# Mutations in a minibinder against a Gemmatimonadota class II aldolase/adducin domain protein

A phenylalanine on an arginine-rich helix marks the site examined here on a class II aldolase/adducin N-terminal domain-containing protein from Gemmatimonadota. All structures and outcomes below are computed predictions, and none comes from an experiment.

Target sequence: MAAPGAFAARREIVTVCRRLYERGLIAGPDGNVSVRIAPDRILVTPAGKSKVDVQGADLVELTLDGRPVRGSTRASSEVQMHLRIYQRRADVNAVVHAHPPTATGFSVAGESFAACILPEVIYQVGWVPLVPYATPGTEALADAFEPYLDDHDAFLMANHGATTVGTSLTIAHQRMESLEHSARIVLTARLLGRVNTLTPAQVEALVQARRRAKPGETYPGCPIP

Starting minibinder, 91 residues: GLDEIERRIRNTRIDEPATVRAFLQALRDAKPEDASEAALEQMIRLAQRVARKFEPYVDDEDESDEMAALEEAFNLLEYIYDTLDAVRAAQ

In the starting model, binder helix 4 runs from target Phe7 to target Arg70. Binder helix 3 lies along target Gln55 to Asp58, and the loop between the two helices faces target Arg11, Thr15 and Arg18. Every mutation is in the binder. Each mutant is built on, and compared with, the best design so far, called the incumbent.

## Pro56Thr

Pro56, in binder helix 3, rests against target Gln55. With threonine in its place, the mutant ranks about the same, and the starting design remains the incumbent. Thr56 only grazes Gln55, which suggests that the proline's contact contributes little.

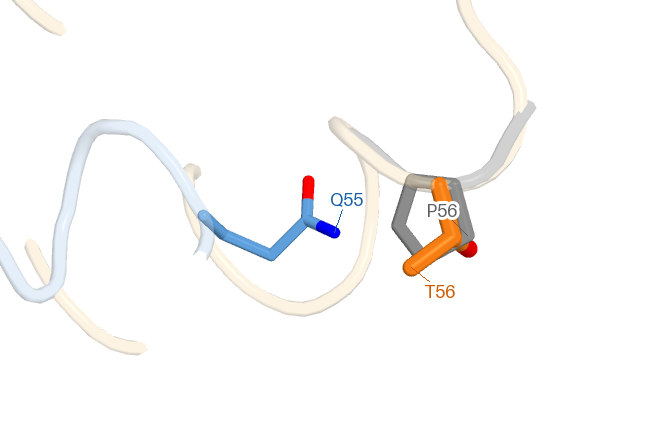
Pro56Thr beside target Gln55, with the old side chain in gray, the new one in orange and the target in blue. The close-ups each come from a single predicted structure, whose polar contacts are dashed; a bond that most other predictions lack is treated as absent in the text.

## Leu70Gly

Binder Leu70, in helix 4, lies against target Phe7 and Arg11. The glycine mutant ranks far worse and is dropped. It cannot be placed reliably on the target. Glycine removes the nonpolar side chain and tends to destabilize helices, and either effect could account for the loss.

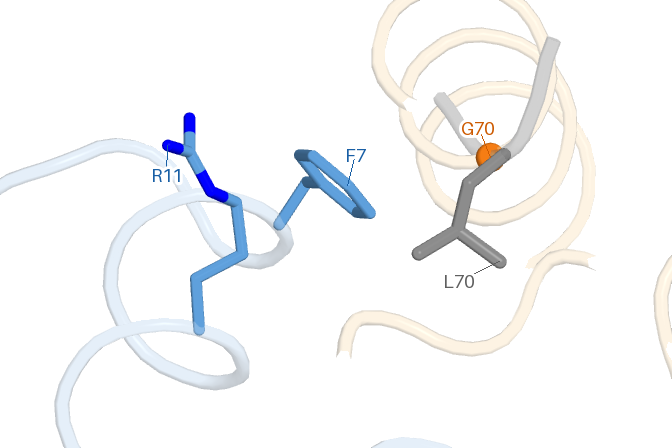
Leu70Gly with target Phe7 and Arg11.

## Arg52Lys

Arg52, in binder helix 3, forms a salt bridge with target Asp58 and sits near the like charge of target Lys49. Lysine leaves the ranking essentially unchanged, so the arginine stays. Lys52 has the same attractive and repulsive neighbors, and the two cations appear interchangeable here.

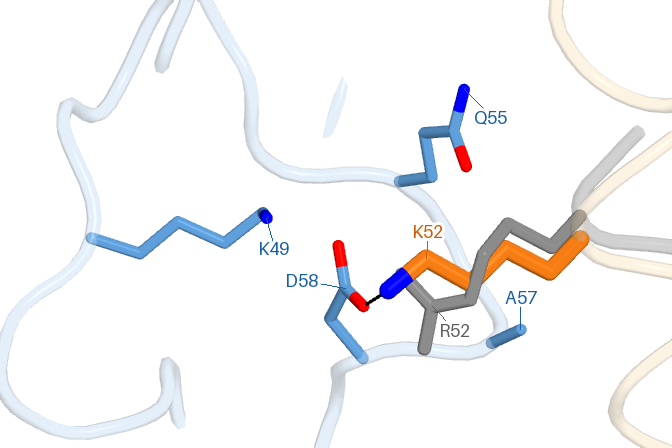
Arg52Lys with target Lys49, Gln55, Ala57 and Asp58.

## Asp60Pro and Glu78Asp

Asp60, in the binder loop, forms salt bridges with target Arg11 and Arg18 and a hydrogen bond with target Thr15. Glu78, in binder helix 4, lies against target Arg70 and pairs with its charge. The double mutant ranks far better and becomes the incumbent.

Pro60 packs against target Val14 and Arg18, while its backbone hydrogen-bonds to target Arg11. Asp78 keeps the salt bridge to Arg70 without the packing. Nearby contacts also shift: binder Glu61 now meets target Thr15 and pairs with target Arg19, and binder Glu63 pairs with Arg11. That arginine in turn loses its salt bridge with binder Glu55 and its packing with binder Leu70. Proline may hold the loop in a shape that covers Val14 and presents the neighboring acids to the arginines, but neither mutation is tested alone, so the gain belongs to the pair.

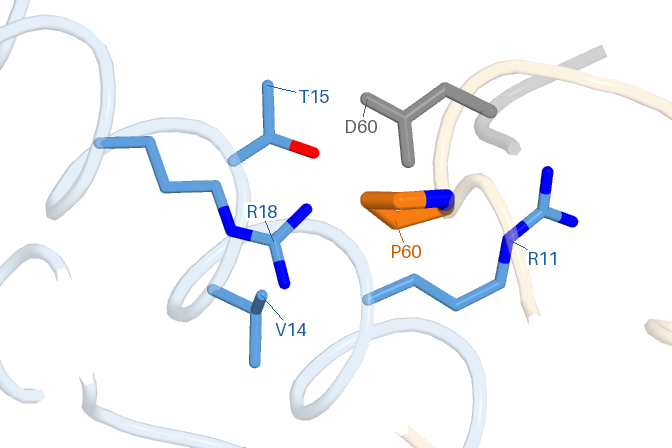
Asp60Pro with target Arg11, Val14, Thr15 and Arg18.

## Glu63Asp and Phe74Arg

Binder Glu63 supplies the loop's salt bridge to target Arg11, and Phe74, in binder helix 4, sits among target Phe7, Arg10, Gly56 and Ala57. Mutating both gives a design that ranks far worse and is not kept. No dependable binding arrangement is predicted. Arginine would put a positive charge beside Arg10 in place of a nonpolar ring, and aspartate may be too short to reach Arg11, but these effects cannot be separated.

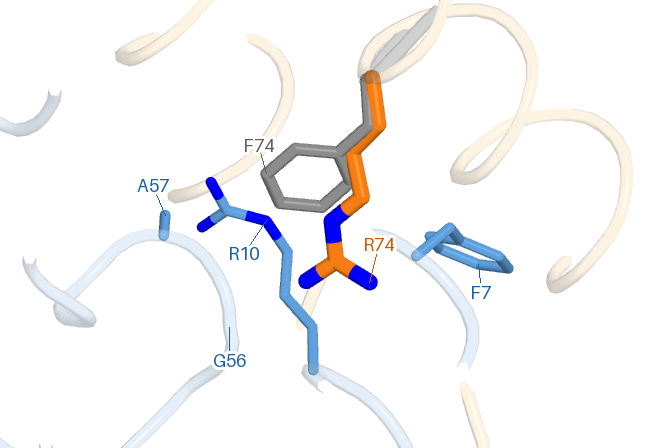
Phe74Arg, overlaid on the incumbent's pose, with target Phe7, Arg10, Gly56 and Ala57.

## Phe74Gln

Here binder Phe74 alone changes, exchanging the ring that touches target Phe7, Arg10, Gly56 and Ala57 for a neutral amide. The mutant ranks far worse, and phenylalanine is retained.

Gln74 still contacts Phe7 and Arg10, and adds a hydrogen bond to the latter, but no longer reaches Gly56 or Ala57. Elsewhere, binder Arg52 loses its hold on Ala57 and binder Asp85 loses its salt bridge to target Arg70, although binder Asp78 gains packing there. The new hydrogen bond seems a poor substitute for a ring that fills the space between two target segments.

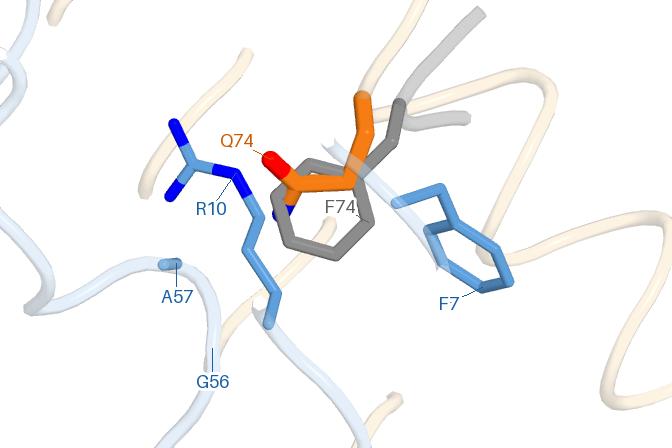
Phe74Gln with target Phe7, Arg10, Gly56 and Ala57.

## Gln48Tyr

In the incumbent, Gln48 of binder helix 3 hydrogen-bonds to target Ser72 and to the backbone of target Ala57. The tyrosine mutant ranks better and is carried forward. Tyr48 lies against target Ala57, Gly71 and Ser72 and hydrogen-bonds to the Gly71 backbone. Such small residues leave the main chain accessible, which probably suits a flat ring with a polar tip.

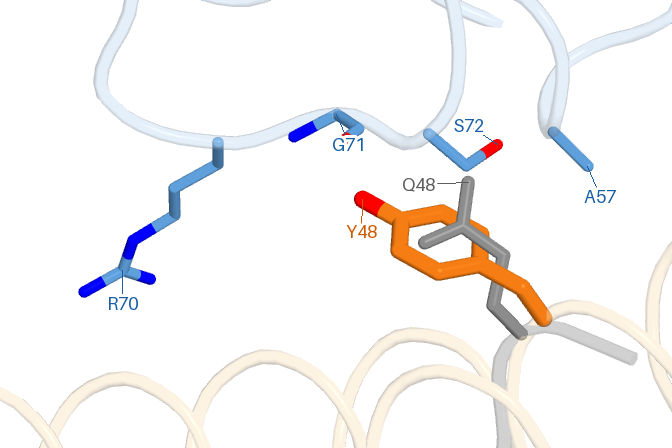
Gln48Tyr with target Ala57, Arg70, Gly71 and Ser72.

## Arg52Ala

Besides pairing with target Asp58, binder Arg52 now packs against target Ala57 and hydrogen-bonds to its backbone and to target Ser72. Trimmed to alanine, the design ranks about level with the incumbent, which stands. Ala52 makes only a glancing contact with Ala57. The arginine's interactions seem to bring little net benefit, perhaps because they are offset by the cost of desolvating and ordering a long, charged side chain.

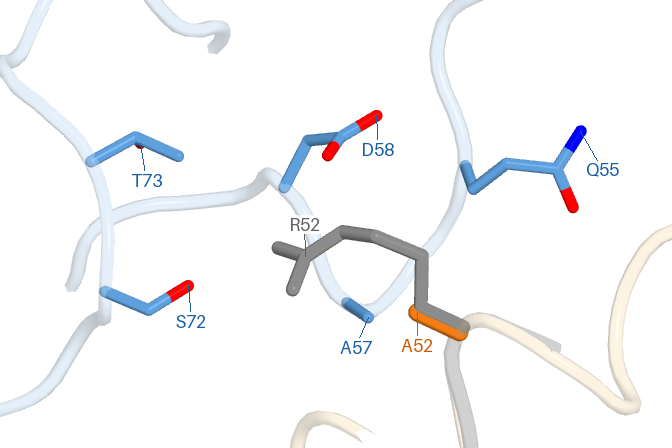
Arg52Ala with target Gln55, Ala57, Asp58, Ser72 and Thr73.

## Glu55Tyr and Tyr81Glu

Glu55, in binder helix 3, touches target Gln55 and hydrogen-bonds to the backbone of target Gly56 and Ala57. Tyr81, in binder helix 4, rests on target Arg70 and hydrogen-bonds to the backbone of target Gly71. This mutant ranks far worse and is set aside. Its position on the target is uncertain. Tyrosine probably cannot replace a carboxylate at the backbone amides, and glutamate offers Arg70 no ring to lie against. Either change could be responsible.

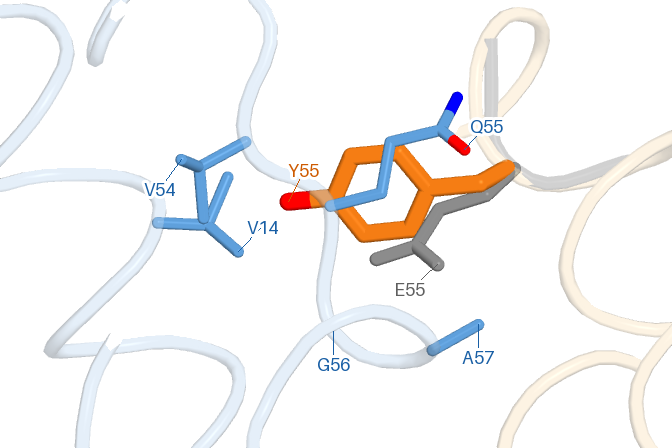
Glu55Tyr, overlaid on the incumbent's pose, with target Val14, Val54, Gln55, Gly56 and Ala57.

## Phe74Asn

Binder Phe74 spans the gap from target Phe7 and Arg10 to target Gly56 and Ala57. With asparagine there, the design ranks far worse, leaving the incumbent in place. No convincing complex emerges. As with glutamine, a smaller polar side chain appears unable to supply the ring's nonpolar bulk.

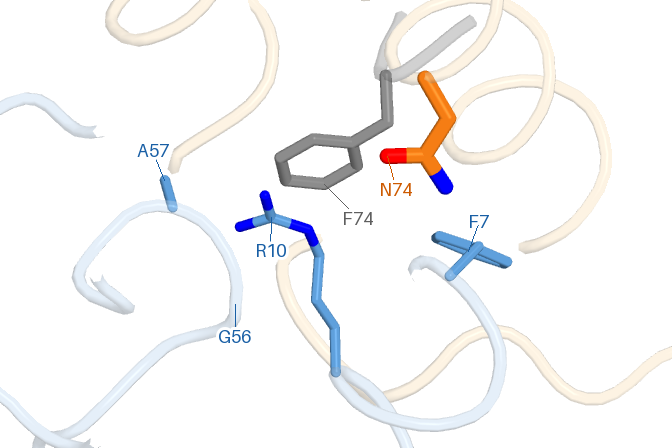
Phe74Asn, overlaid on the incumbent's pose, with target Phe7, Arg10, Gly56 and Ala57.

## Asp62Ala

Asp62, in the binder loop, only brushes target Arg11. Alanine makes no appreciable difference to the ranking and is not adopted. Ala62 hydrogen-bonds to Arg11 through its backbone. The acid appears dispensable, plausibly because it forms no salt bridge, unlike its neighbors on either side.

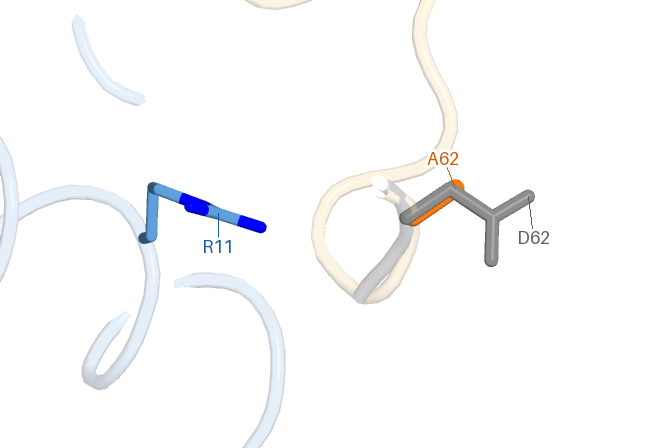
Asp62Ala with target Arg11.

## Met67Tyr

Met67, in binder helix 4, packs against target Phe7 and Arg11. The tyrosine mutant ranks worse, so methionine stays. Tyr67 keeps both contacts and adds a hydrogen bond to Arg11, but binder Glu63 loses its salt bridge to that arginine and binder Pro60 loses its packing against target Val14. The larger, stiffer side chain may disturb the adjacent loop by more than the hydrogen bond repays.

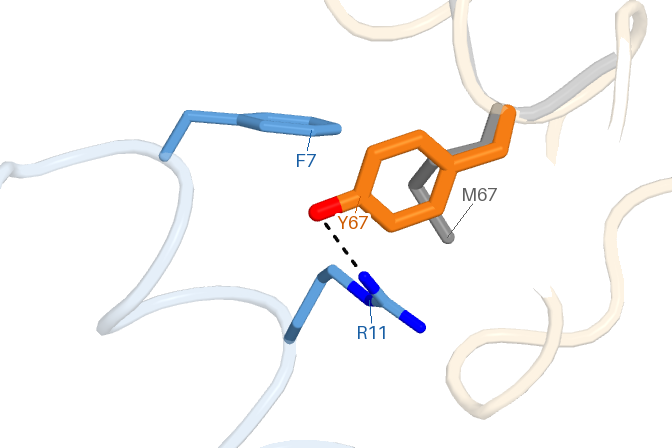
Met67Tyr with target Phe7 and Arg11.

## Thr12Val and Asp85Glu

Binder Thr12 lies in a loop with no persistent target contact, while Asp85, in binder helix 4, forms a salt bridge with target Arg70. Together the mutations rank far worse, and neither is kept. The mutant has no well-defined placement on the target. Valine could upset the binder's own loop, or the longer acid could fit poorly at Arg70; this mutant cannot distinguish the two.

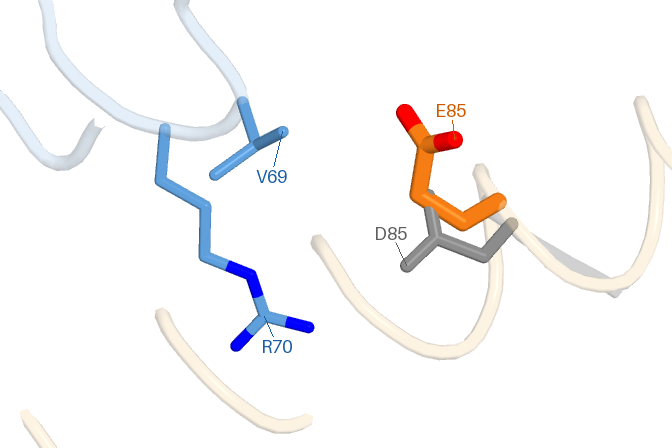
Asp85Glu, overlaid on the incumbent's pose, with target Val69 and Arg70.

## Glu71Tyr

Glu71, in binder helix 4, lies alongside target Phe7. Substituting tyrosine yields a mutant that ranks far worse and is discarded. The predicted complex is too uncertain to assign contacts. Binder Met67, Leu70 and Phe74 already surround Phe7, so another ring may crowd it, and losing a negative charge near an arginine-rich helix may also matter.

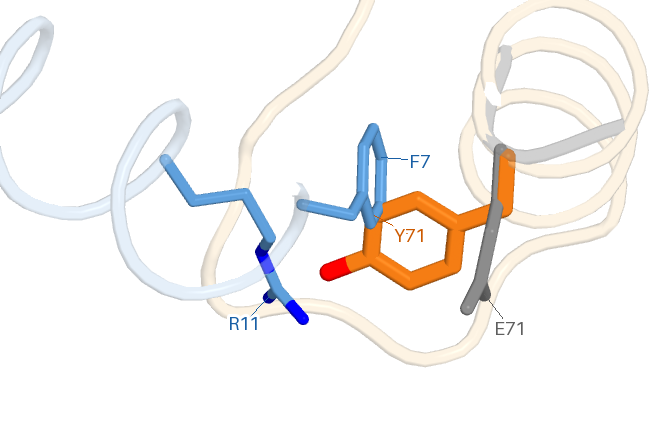
Glu71Tyr, overlaid on the incumbent's pose, with target Phe7 and Arg11.

## Ala51Ile

Ala51, in binder helix 3, makes marginal contact with target Ala57. The isoleucine mutant ranks better and takes over as the incumbent. Ile51 also hardly touches Ala57, although binder Glu55 gains packing against target Gly56. The direct contacts do not explain the improvement; the larger side chain may help seat helix 3.

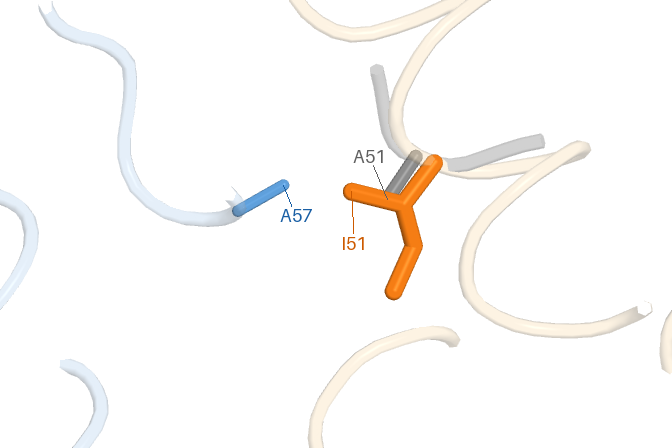
Ala51Ile with target Ala57.

## Glu55Arg and Tyr81Phe

Binder Glu55 now packs against target Gln55 and Gly56 and hydrogen-bonds to the target backbone at Gly56 and Ala57. Binder Tyr81 covers target Arg70 and bonds to the backbone of target Gly71. The double mutant ranks far worse, and the incumbent holds. No reliable binding geometry is found. Arginine is poorly suited to accepting hydrogen bonds from backbone amides, and phenylalanine lacks the tyrosine hydroxyl. Both mutants at these positions may therefore lose bonds to the target backbone, though neither isolates one position.

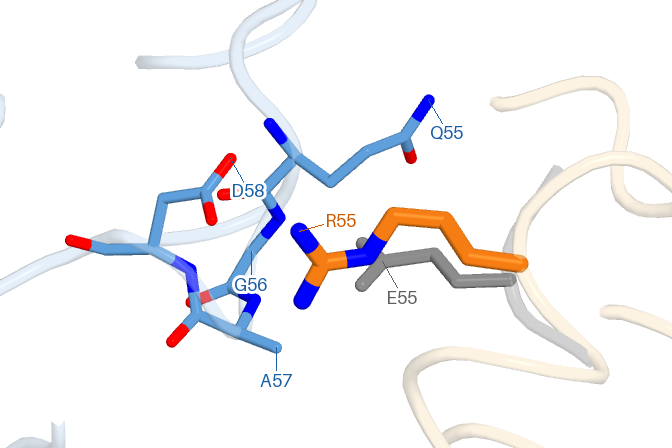
Glu55Arg, overlaid on the incumbent's pose, with target Gln55, Gly56, Ala57 and Asp58.

## Asp85Glu

Binder Asp85, paired with target Arg70, is now lengthened to glutamate on its own. The mutant ranks on a par with the incumbent, and aspartate is retained. Glu85 preserves the salt bridge, so either acid seems to serve. This points to Thr12Val, alone or in combination, as the source of the earlier loss, although that mutant also lacks Ala51Ile.

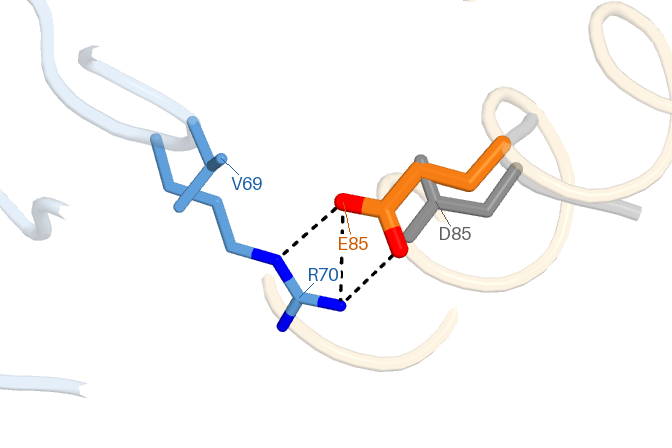
Asp85Glu with target Val69 and Arg70.

## The design with Gln48Tyr, Ala51Ile, Asp60Pro and Glu78Asp

The best design of the series carries these four mutations. It ranks far better than the start, and its interface is predicted with confidence.

Final sequence: GLDEIERRIRNTRIDEPATVRAFLQALRDAKPEDASEAALEQMIRLAYRVIRKFEPYVDPEDESDEMAALEEAFNLLDYIYDTLDAVRAAQ

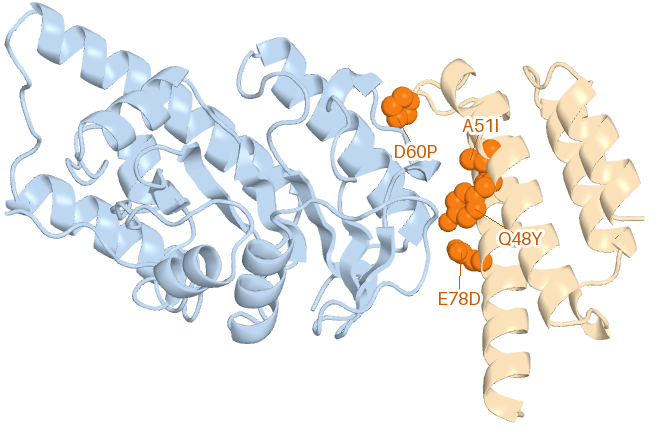
The whole final complex, with the target in pale blue, the binder in pale orange and the side chains that differ from the start as orange spheres.

## What the target wants from a binder

The predictions favor close nonpolar packing around target Phe7. The clearest evidence is for phenylalanine at binder position 74 and leucine at 70, with methionine at 67 and glutamate at 71 each preferred to tyrosine. Along target Arg11 to Arg19, they favor a binder loop with Pro60 against target Val14 and acids at 61 and 63, an arrangement that arrives together with Glu78Asp.

The target backbone at Gly56, Ala57 and Gly71 is best met by tyrosine at binder position 48, along with Glu55 and Tyr81, which are tested only as a pair. Isoleucine is preferred to alanine at binder position 51, possibly for indirect reasons. Target Arg70 is met by the binder's Tyr81 ring and by acids at 78, 82 and 85, where position 85 accepts either acid.

Binder positions 52, 56 and 62 tolerate the substitutions tried. The predictions disfavor polar side chains at 74, glycine at 70, extra rings at 67 or 71 and replacing Glu55 and Tyr81 together. They also suggest caution at binder Thr12, even though it makes no steady contact with the target.